User: The target is the RelE toxin of the RelE / RelB toxin-antitoxin system, from unclassified Rhizobium, and the binder is a nanobody, each numbered sequentially along its chain.
Target sequence: MQTVIQTQTFLVQAKRCGLSDDELQDILAVIAADPEGGDLMPGTGGARKLRHAREGHGKRGGFRTIHYFGGGDIPVFALAIYGKNDKGNISKAEQNELARILPRLADAYRQRKTRA
Starting nanobody: QVQLQESGGGLVQAGGSLTLSCAVSGLTSSNYLTGWFRQAPGKEREFVAAIDWKGGSTYYTDSVKGRFTISRDNAKNTVFLQMNSLKPEDTAVYYCAALPNGRGMFPYEEVLYDYWGQGTQVTVSS

Backbone model:
Amino acid sequence: MQTVIQTQTFLVQAKRCGLSDDELQDILAVIAADPEGGDLMPGTGGARKLRHAREGHGKRGGFRTIHYFGGGDIPVFALAIYGKNDKGNISKAEQNELARILPRLADAYRQRKTRA
Amino acid sequence: QVQLQESGGGLVQAGGSLTLSCAVSGLTSSNYLTGWFRQAPGKEREFVAAIDWKGGSTYYTDSVKGRFTISRDNAKNTVFLQMNSLKPEDTAVYYCAALPNGRGMFPYEEVLYDYWGQGTQVTVSS
């Protein structure tokens, strides 16, 4: 069971998706229980895409999350969330952006844990 | 050396307007995301607005949406934040920041911005 940190981008996107508090907690619990779950996203340096069914809506109302598990020494990062109907696949440019930023998120958190 | 220089801060009455400028120099590419962040006394620094260079996409925190406008002048390598209908809650030091090759996927995350200005004080009196 890993700690999950929500990025500000994830928080903004979750609000736009209209998630209830219960729905959000369920999504975070799924990620926390299996940080290596979901599909590795090629070219991102370790981001994972995971599908979540929405209660009472079947496959049409589901969400997709992007998270990053960089090792047991840091929390899992919940990076993005979007409705299945709002966005298909992320673009190559977005994949490249993830590859650039994931190490920076990990490094920033590790530095915050250690005294300078 | 990359430098970001903010200007345009000051004291203004509630309901008033200010325009902040961020002059960007020293970057080897014009492909960068520029953001504005602010820090009120005793609070953590928070995202305000961002603009990319290629598509002109803009991003705003909810509390400023409709009141603040971010824009870019490519000829001057300058990014502007037009702040209208200012409230005392907008009082803060405002920082500009740049992320080379940023595509606006994560515009809200201050930890991801590489370069920062020194900040400019905005004070909104009631």
Nothing here was measured at the bench: the structures and the effects on binding are all computed predictions. The first variant is Y108S. What does Tyr108 do beforehand?

Model: Tyr108 sits in CDR3, the loop that makes most of the interface, and lies against the target's Gln8, Thr9 and Val12. Y108S is predicted to be deleterious, so the starting design remains the reference. Ser108 reaches only Gln8. A small polar side chain probably cannot replace the broad contact of an aromatic ring.

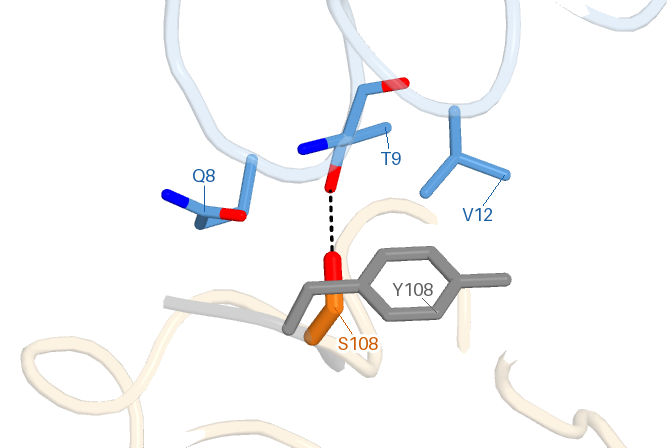
Y108S beside the target's Gln8, Thr9 and Val12, with the old side chain gray, the new one orange and the target's residues blue. Dashes in these pictures mark polar contacts in a single prediction; a bond that most other predictions lack is treated as absent in the text.

User: Next is F106R, two residues earlier in the loop. What surrounds Phe106?

Model: Phe106 is in CDR3 too, nestled among the target's Thr9, Leu79, Leu98 and Ile101. The mutation brings a large predicted loss, and the reference is unchanged. The model no longer places the binder with any confidence, so there are no new contacts to read. The likely reason is that a charged arginine suits such a greasy patch poorly.

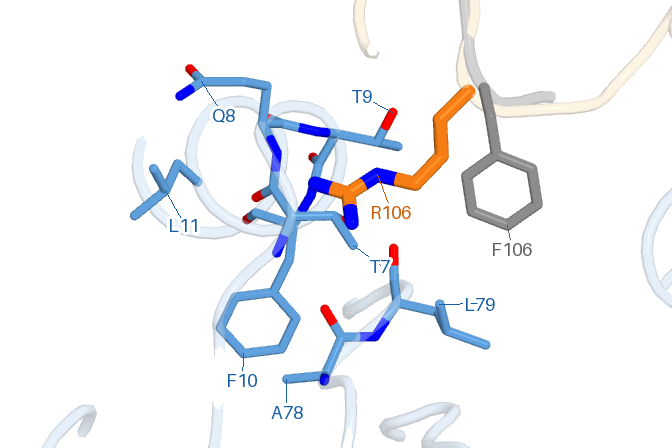
F106R laid onto the earlier design's pose, near the target's Thr9, Leu11 and Leu79.

User: What about G104F/D114Y, both in CDR3?

Model: In the reference, Gly104 only grazes the target's Glu97, while Asp114 forms a salt bridge with the target's Arg104. Together the mutations are expected to hurt, and they are not kept. Phe104 gains a backbone hydrogen bond to Glu97, but Tyr114 has only a glancing contact with Arg104, and the binder's Met105 loses its packing on Leu98. The pair cannot be separated, and the contacts don't show which change costs more.

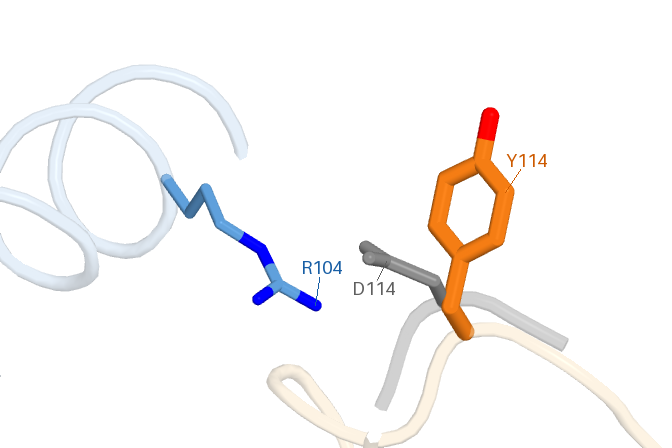
D114Y beside the target's Arg104.

User: And G102K/Y113W?

Model: These CDR3 residues are marginal in the reference: Gly102 is just within reach of the target's Glu97, and Tyr113 of its Arg104. The variant is predicted to be deleterious, so the reference stands. Neither Lys102 nor Trp113 holds a lasting contact, and the neighboring Arg103 loses its backbone hydrogen bond to Glu97. Lysine's charge is opposite to glutamate's, but that alone evidently doesn't secure a contact here.

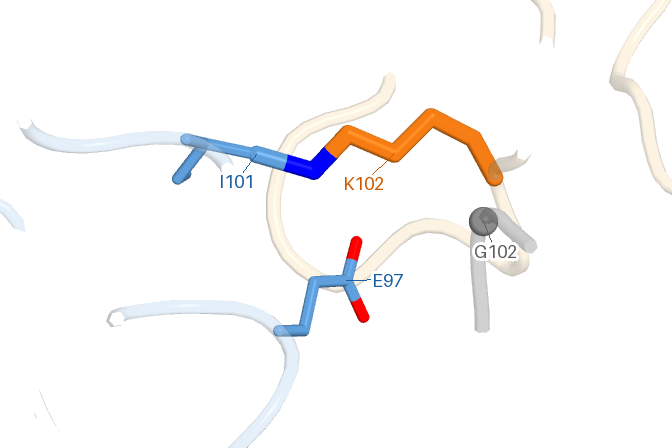
G102K near the target's Glu97 and Ile101.

User: L112A trims a side chain near the end of CDR3. What does Leu112 touch?

Model: It packs on the target's Ile101 and Leu105, and its backbone hydrogen-bonds to the target's Arg104. Even so, the mutation is predicted to be beneficial, and L112A joins the reference. Ala112 itself barely meets Ile101 and Arg104. Elsewhere, the binder's Glu44 gains a salt bridge with the target's Arg112, and its Arg103 now packs on Glu94. That new pairing of opposite charges may compensate for the lost packing.

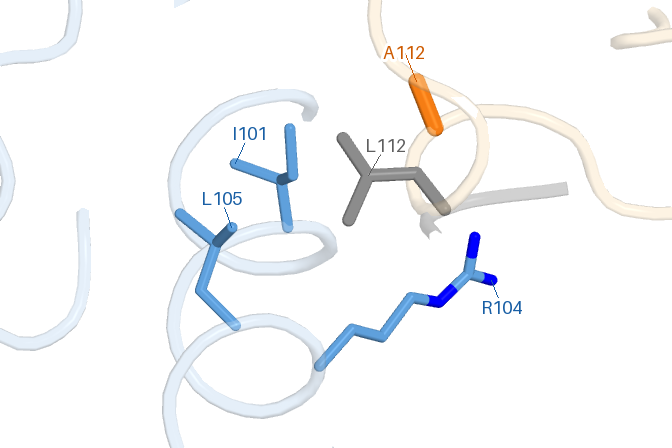
L112A beside the target's Ile101, Arg104 and Leu105.

User: On that updated reference, consider G104E/Y108W.

Model: Gly104 now makes a backbone hydrogen bond to the target's Glu97, and Tyr108 still covers Gln8, Thr9 and Val12. The double variant is expected to hurt binding and is set aside. Trp108 keeps all three of the tyrosine's contacts, whereas Glu104 finds no stable partner, and the backbone hydrogen bonds from residues 103, 104 and 105 to Glu97 disappear. Placing one negative charge near another is a plausible cause, though the tryptophan isn't cleared by this test.

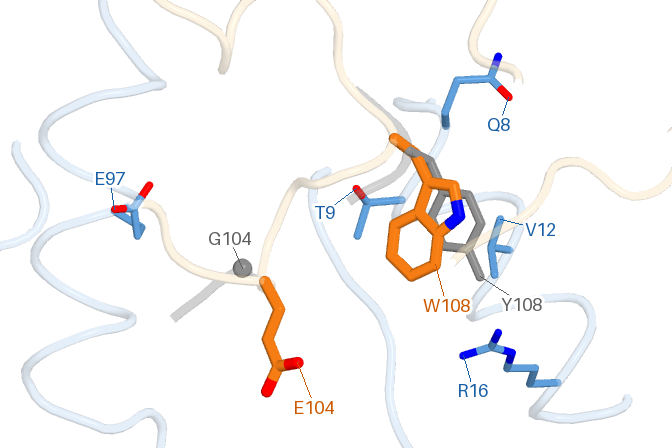
G104E/Y108W with the target's Gln8, Thr9, Val12, Arg16 and Glu97.

User: E109D/D114S shortens one acid and removes another. What are those acids doing?

Model: Glu109's side chain hydrogen-bonds to the target's Thr9 and to the backbone of Gln8 and Thr9, and it packs on Thr7, Gln8 and Thr9. Asp114 forms salt bridges with the target's Arg100 and Arg104. The pair gives a predicted gain and becomes part of the reference. Asp109 retains every one of those hydrogen bonds, while Ser114 swaps the salt bridges for a single hydrogen bond to Arg104. The shorter acid evidently still suits the polar edge at Gln8 and Thr9, but the contacts don't explain why the whole improves.

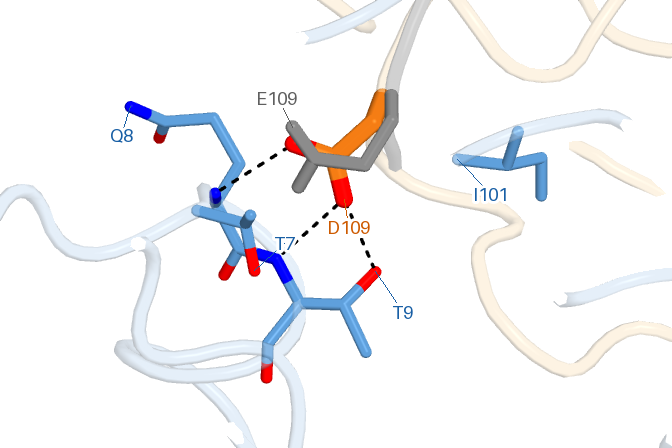
E109D beside the target's Thr7, Gln8, Thr9 and Ile101.

User: Then R103T/V111I, again in CDR3?

Model: Arg103 packs on the target's Ala93 and Glu94 and makes a backbone hydrogen bond to Glu97. Val111 packs on Arg104 and Leu105, with a backbone hydrogen bond to Arg104. This variant is predicted to be beneficial, and both mutations are carried forward. Thr103 keeps the old contacts and adds packing and a side-chain hydrogen bond to Glu97; Ile111 repeats what the valine did. The small polar threonine may therefore account for much of the gain, though the two were not tested apart.

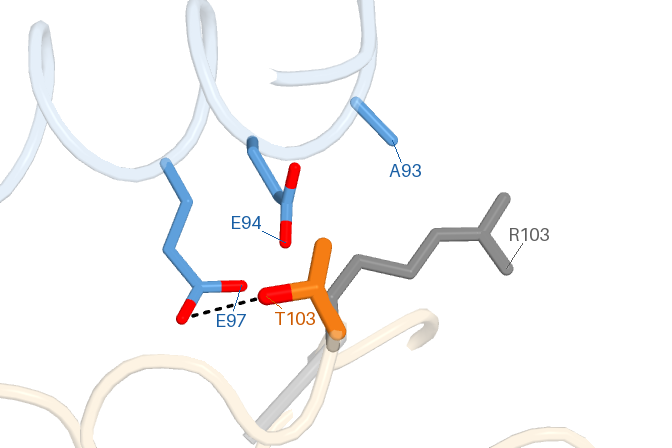
R103T beside the target's Ala93, Glu94 and Glu97.

User: How does L99Y/N101T fare, at the start of CDR3?

Model: Leu99 brushes the target's Glu97 and Arg100, and Asn101 brushes Glu97. The predicted effect is neutral, so the reference is left alone. Tyr99 and Thr101 both hydrogen-bond to Glu97, but Thr103 gives up its packing there. The new polar contacts perhaps only offset that loss.

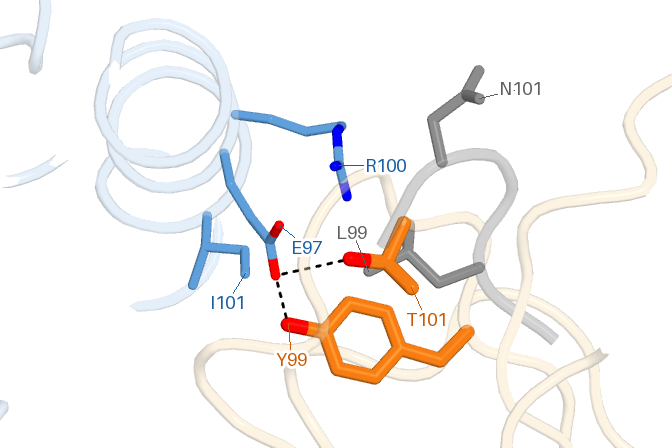
L99Y/N101T near the target's Glu97, Arg100 and Ile101.

User: G104Y/F106G moves the aromatic ring along the loop. What is at stake?

Model: Gly104 makes little contact with the target's Glu97, while Phe106 still fills the patch of Thr9, Leu79, Leu98 and Ile101. A large loss is predicted, and the variant is dropped. The binder shifts on the target: Tyr104 packs on Ile66, Ala80, Lys87, Ile90, Glu94 and Leu98, and Gly106 keeps only a backbone hydrogen bond to Thr9. Glycine has no side chain to fill the greasy patch, and the tyrosine's many contacts apparently don't make up for it.

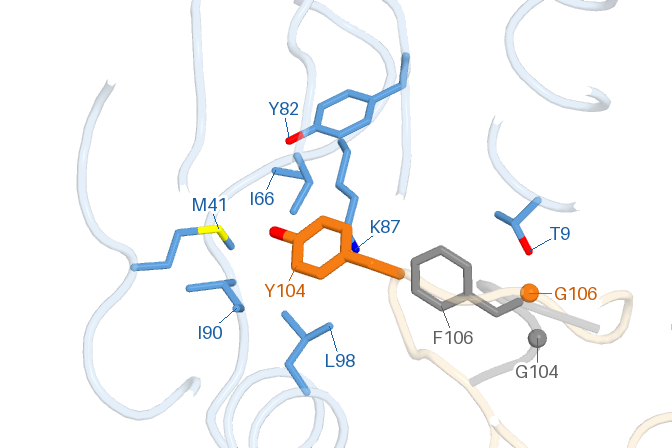
G104Y/F106G, with the old binder laid onto the new pose, near the target's Ile66, Ile90 and Leu98.

User: S57G lies outside CDR3, in CDR2. Does Ser57 touch the target?

Model: It has no lasting contact with it. The mutation is predicted to make next to no difference, and the reference keeps its serine. Gly57 makes no contact either, which fits a position away from the interface.

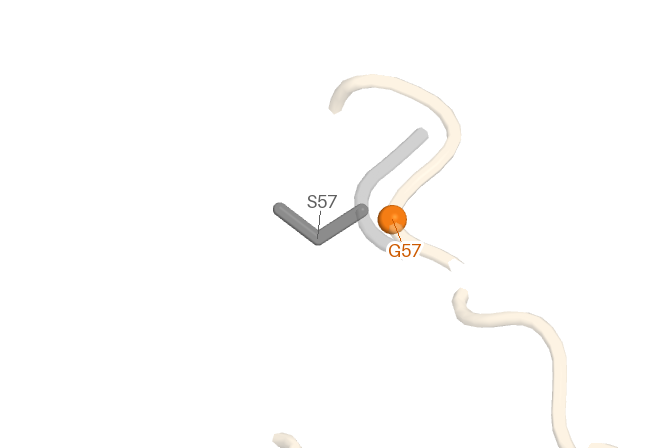
S57G in CDR2, with no target residue close enough to be drawn.

User: Now N101T/M105L. What does Met105 contribute?

Model: Met105 packs on the target's Glu94 and Leu98, while Asn101 only skims Glu97. The pair is expected to hurt and is not adopted. On paper Leu105 does more, adding packing and a backbone hydrogen bond to Glu97, and Thr101 packs there too, although Thr103 loses its own packing on that residue. The contacts don't explain the loss. Since N101T was part of a neutral pair earlier, suspicion leans toward M105L, without proof.

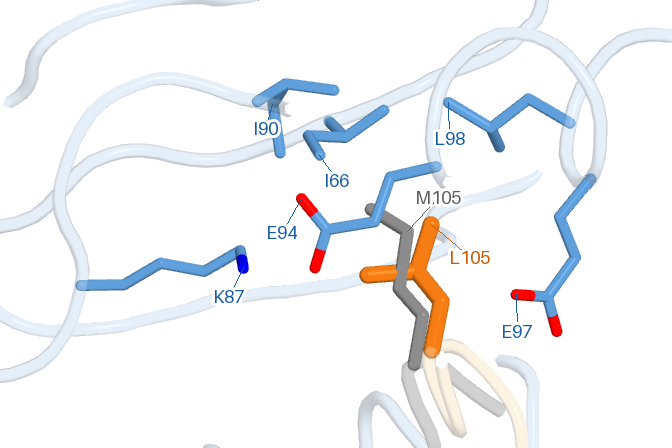
M105L among the target's Ile90, Glu94, Glu97 and Leu98.

User: S57G/S114D puts the aspartate back at 114. What does Ser114 do by now?

Model: Since R103T/V111I came in, Ser114 has had no steady contact with the target, and Ser57 has none either. The variant is predicted to be neutral, and the reference stays put. Asp114 does restore salt bridges to the target's Arg100 and Arg104, and Ala112 gains a backbone hydrogen bond to Arg104. With S57G neutral by itself, these charge pairs seem to add little overall.

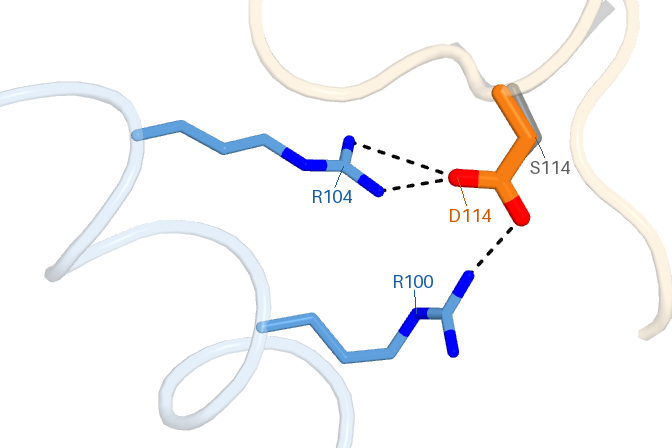
S114D beside the target's Arg100 and Arg104.

User: What about G102A/A112V, two small increases in size?

Model: Gly102 lies at the fringe of the target's Glu97, and Ala112 packs on Ile101. The predicted effect is deleterious, so neither is kept. Val112 still packs on Ile101 and adds a backbone hydrogen bond to Arg104, Ala102 changes little, and Ile111 loses its packing on Arg104. Extra bulk at 112 may be unwelcome, but the contacts don't settle it.

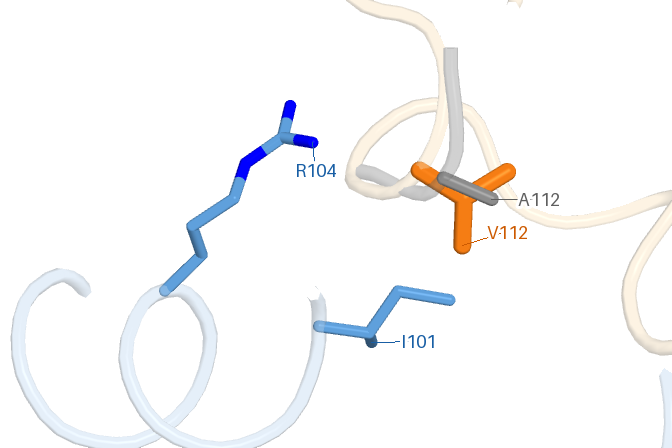
A112V beside the target's Ile101 and Arg104.

User: Back to position 108, with Y108K alone.

Model: In the current reference, Tyr108 packs on the target's Gln8, Thr9 and Val12 and also hydrogen-bonds to Arg16. Y108K carries a large predicted loss and is rejected. Lys108 has no steady contact, and the binder shifts on the target. Besides losing the ring, the mutation brings a positive charge toward the target's Arg16, which probably repels it.

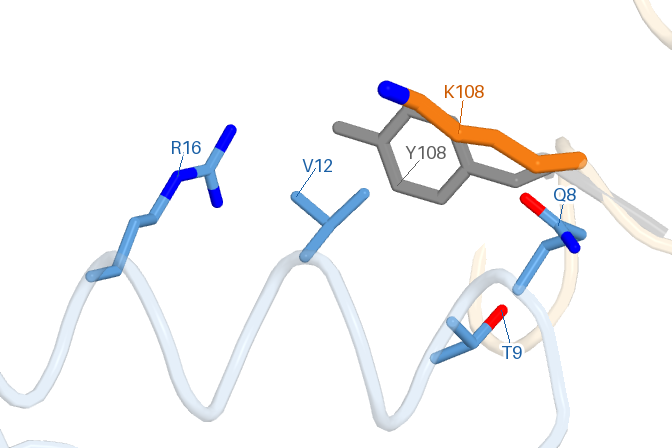
Y108K with the target's Gln8, Thr9, Val12 and Arg16.

User: Y108F/D109A keeps the ring but strips polar groups. What do they hold?

Model: Tyr108 has the contacts just described, and Asp109's side chain hydrogen-bonds to the target's Thr9 and to the backbone of Gln8 and Thr9. Together the mutations are expected to hurt badly, and the reference survives. Phe108 keeps the packing but not the hydrogen bond to Arg16; Ala109 holds nothing, and the binder's Asp62 loses its salt bridge with the target's Lys15. Losing several polar contacts at once is the likely cause, with the shares unknown.

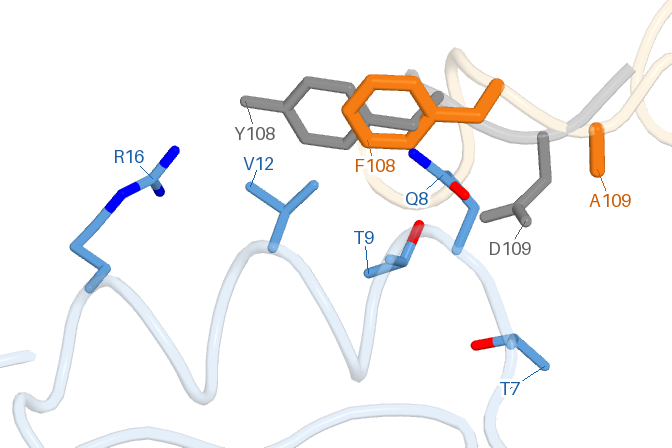
Y108F/D109A with the target's Thr7, Gln8, Thr9, Val12 and Arg16.

User: And Y108I/Y113W?

Model: Tyr108 plays the same part as before, and Tyr113 just reaches the target's Arg104. The predicted loss is large, and nothing is carried over. The model gives no reliable placement, so the new contacts can't be described. Isoleucine is greasy but lacks both the aromatic ring and the hydroxyl, a plausible weakness, though Y113W may contribute.

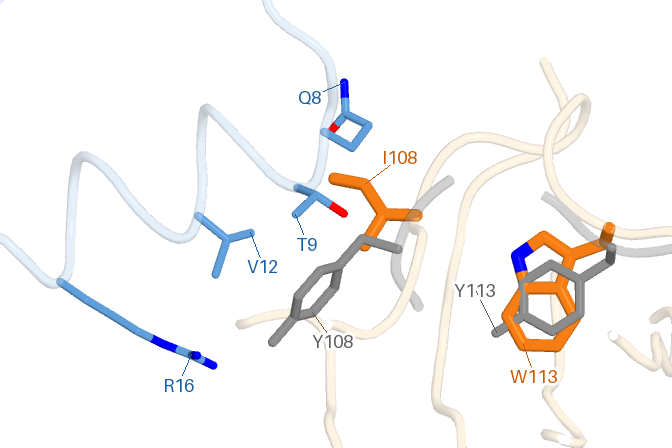
Y108I/Y113W laid onto the earlier design's pose, near the target's Gln8, Thr9, Val12 and Arg16.

User: Last, T103I/Y108R.

Model: Thr103 packs on the target's Ala93, Glu94 and Glu97, with backbone and side-chain hydrogen bonds to Glu97; Tyr108 is as before. This variant is predicted to be strongly deleterious, leaving the reference as it was. Ile103 keeps the packing and the backbone bond but loses the side-chain one. Arg108 packs only on Val12, and Asp62's salt bridge with Lys15 is gone. A positive charge near the target's Arg16 again looks unfavorable, but the two mutations aren't separated.

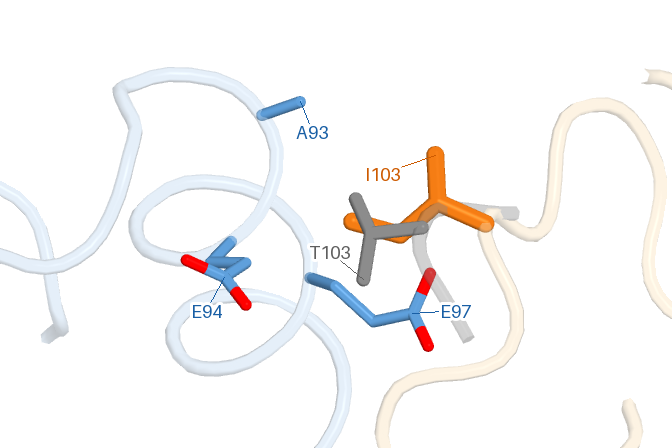
T103I beside the target's Ala93, Glu94 and Glu97.

User: So which design ends up best, and what does this target want from a binder?

Model: The best is the reference after R103T/V111I, which carries R103T, E109D, V111I, L112A and D114S, with a large predicted gain over the start.
Final nanobody: QVQLQESGGGLVQAGGSLTLSCAVSGLTSSNYLTGWFRQAPGKEREFVAAIDWKGGSTYYTDSVKGRFTISRDNAKNTVFLQMNSLKPEDTAVYYCAALPNGTGMFPYDEIAYSYWGQGTQVTVSS

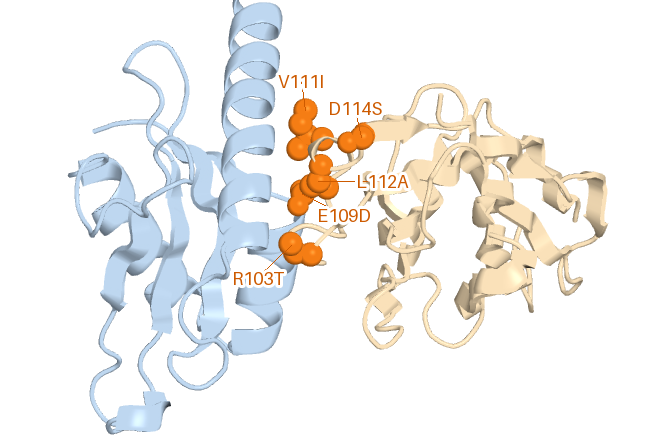
The whole final complex, target pale blue and binder pale orange, with the side chains that differ from the start as orange spheres.

The predictions favor a CDR3 that carries nearly the whole interface. Position 106 wants a large greasy aromatic for the patch of Thr9, Leu79, Leu98 and Ile101; arginine fails there, and glycine does in a pair. Position 108 wants tyrosine, which combines a ring over Gln8, Thr9 and Val12 with a hydrogen bond to Arg16. Serine and lysine lose when tested alone, and every other replacement loses in company. Position 109 wants an acid that can hydrogen-bond at Gln8 and Thr9, with aspartate serving well. At 103, a small polar threonine suits Glu97, though its share of the gain is unproven. Position 112 favors alanine over leucine, and valine looks no better. Methionine at 105 is best left alone, with some doubt.

What to avoid is positive charge at 106 or 108 and, more tentatively, negative charge at 104, near Glu97. Salt bridges from 114 to Arg100 and Arg104 look dispensable. Asp62, paired with Lys15, was never mutated, so its value remains a guess. More contacts did not reliably mean a better prediction: keeping the key side chains in place mattered more than adding new ones.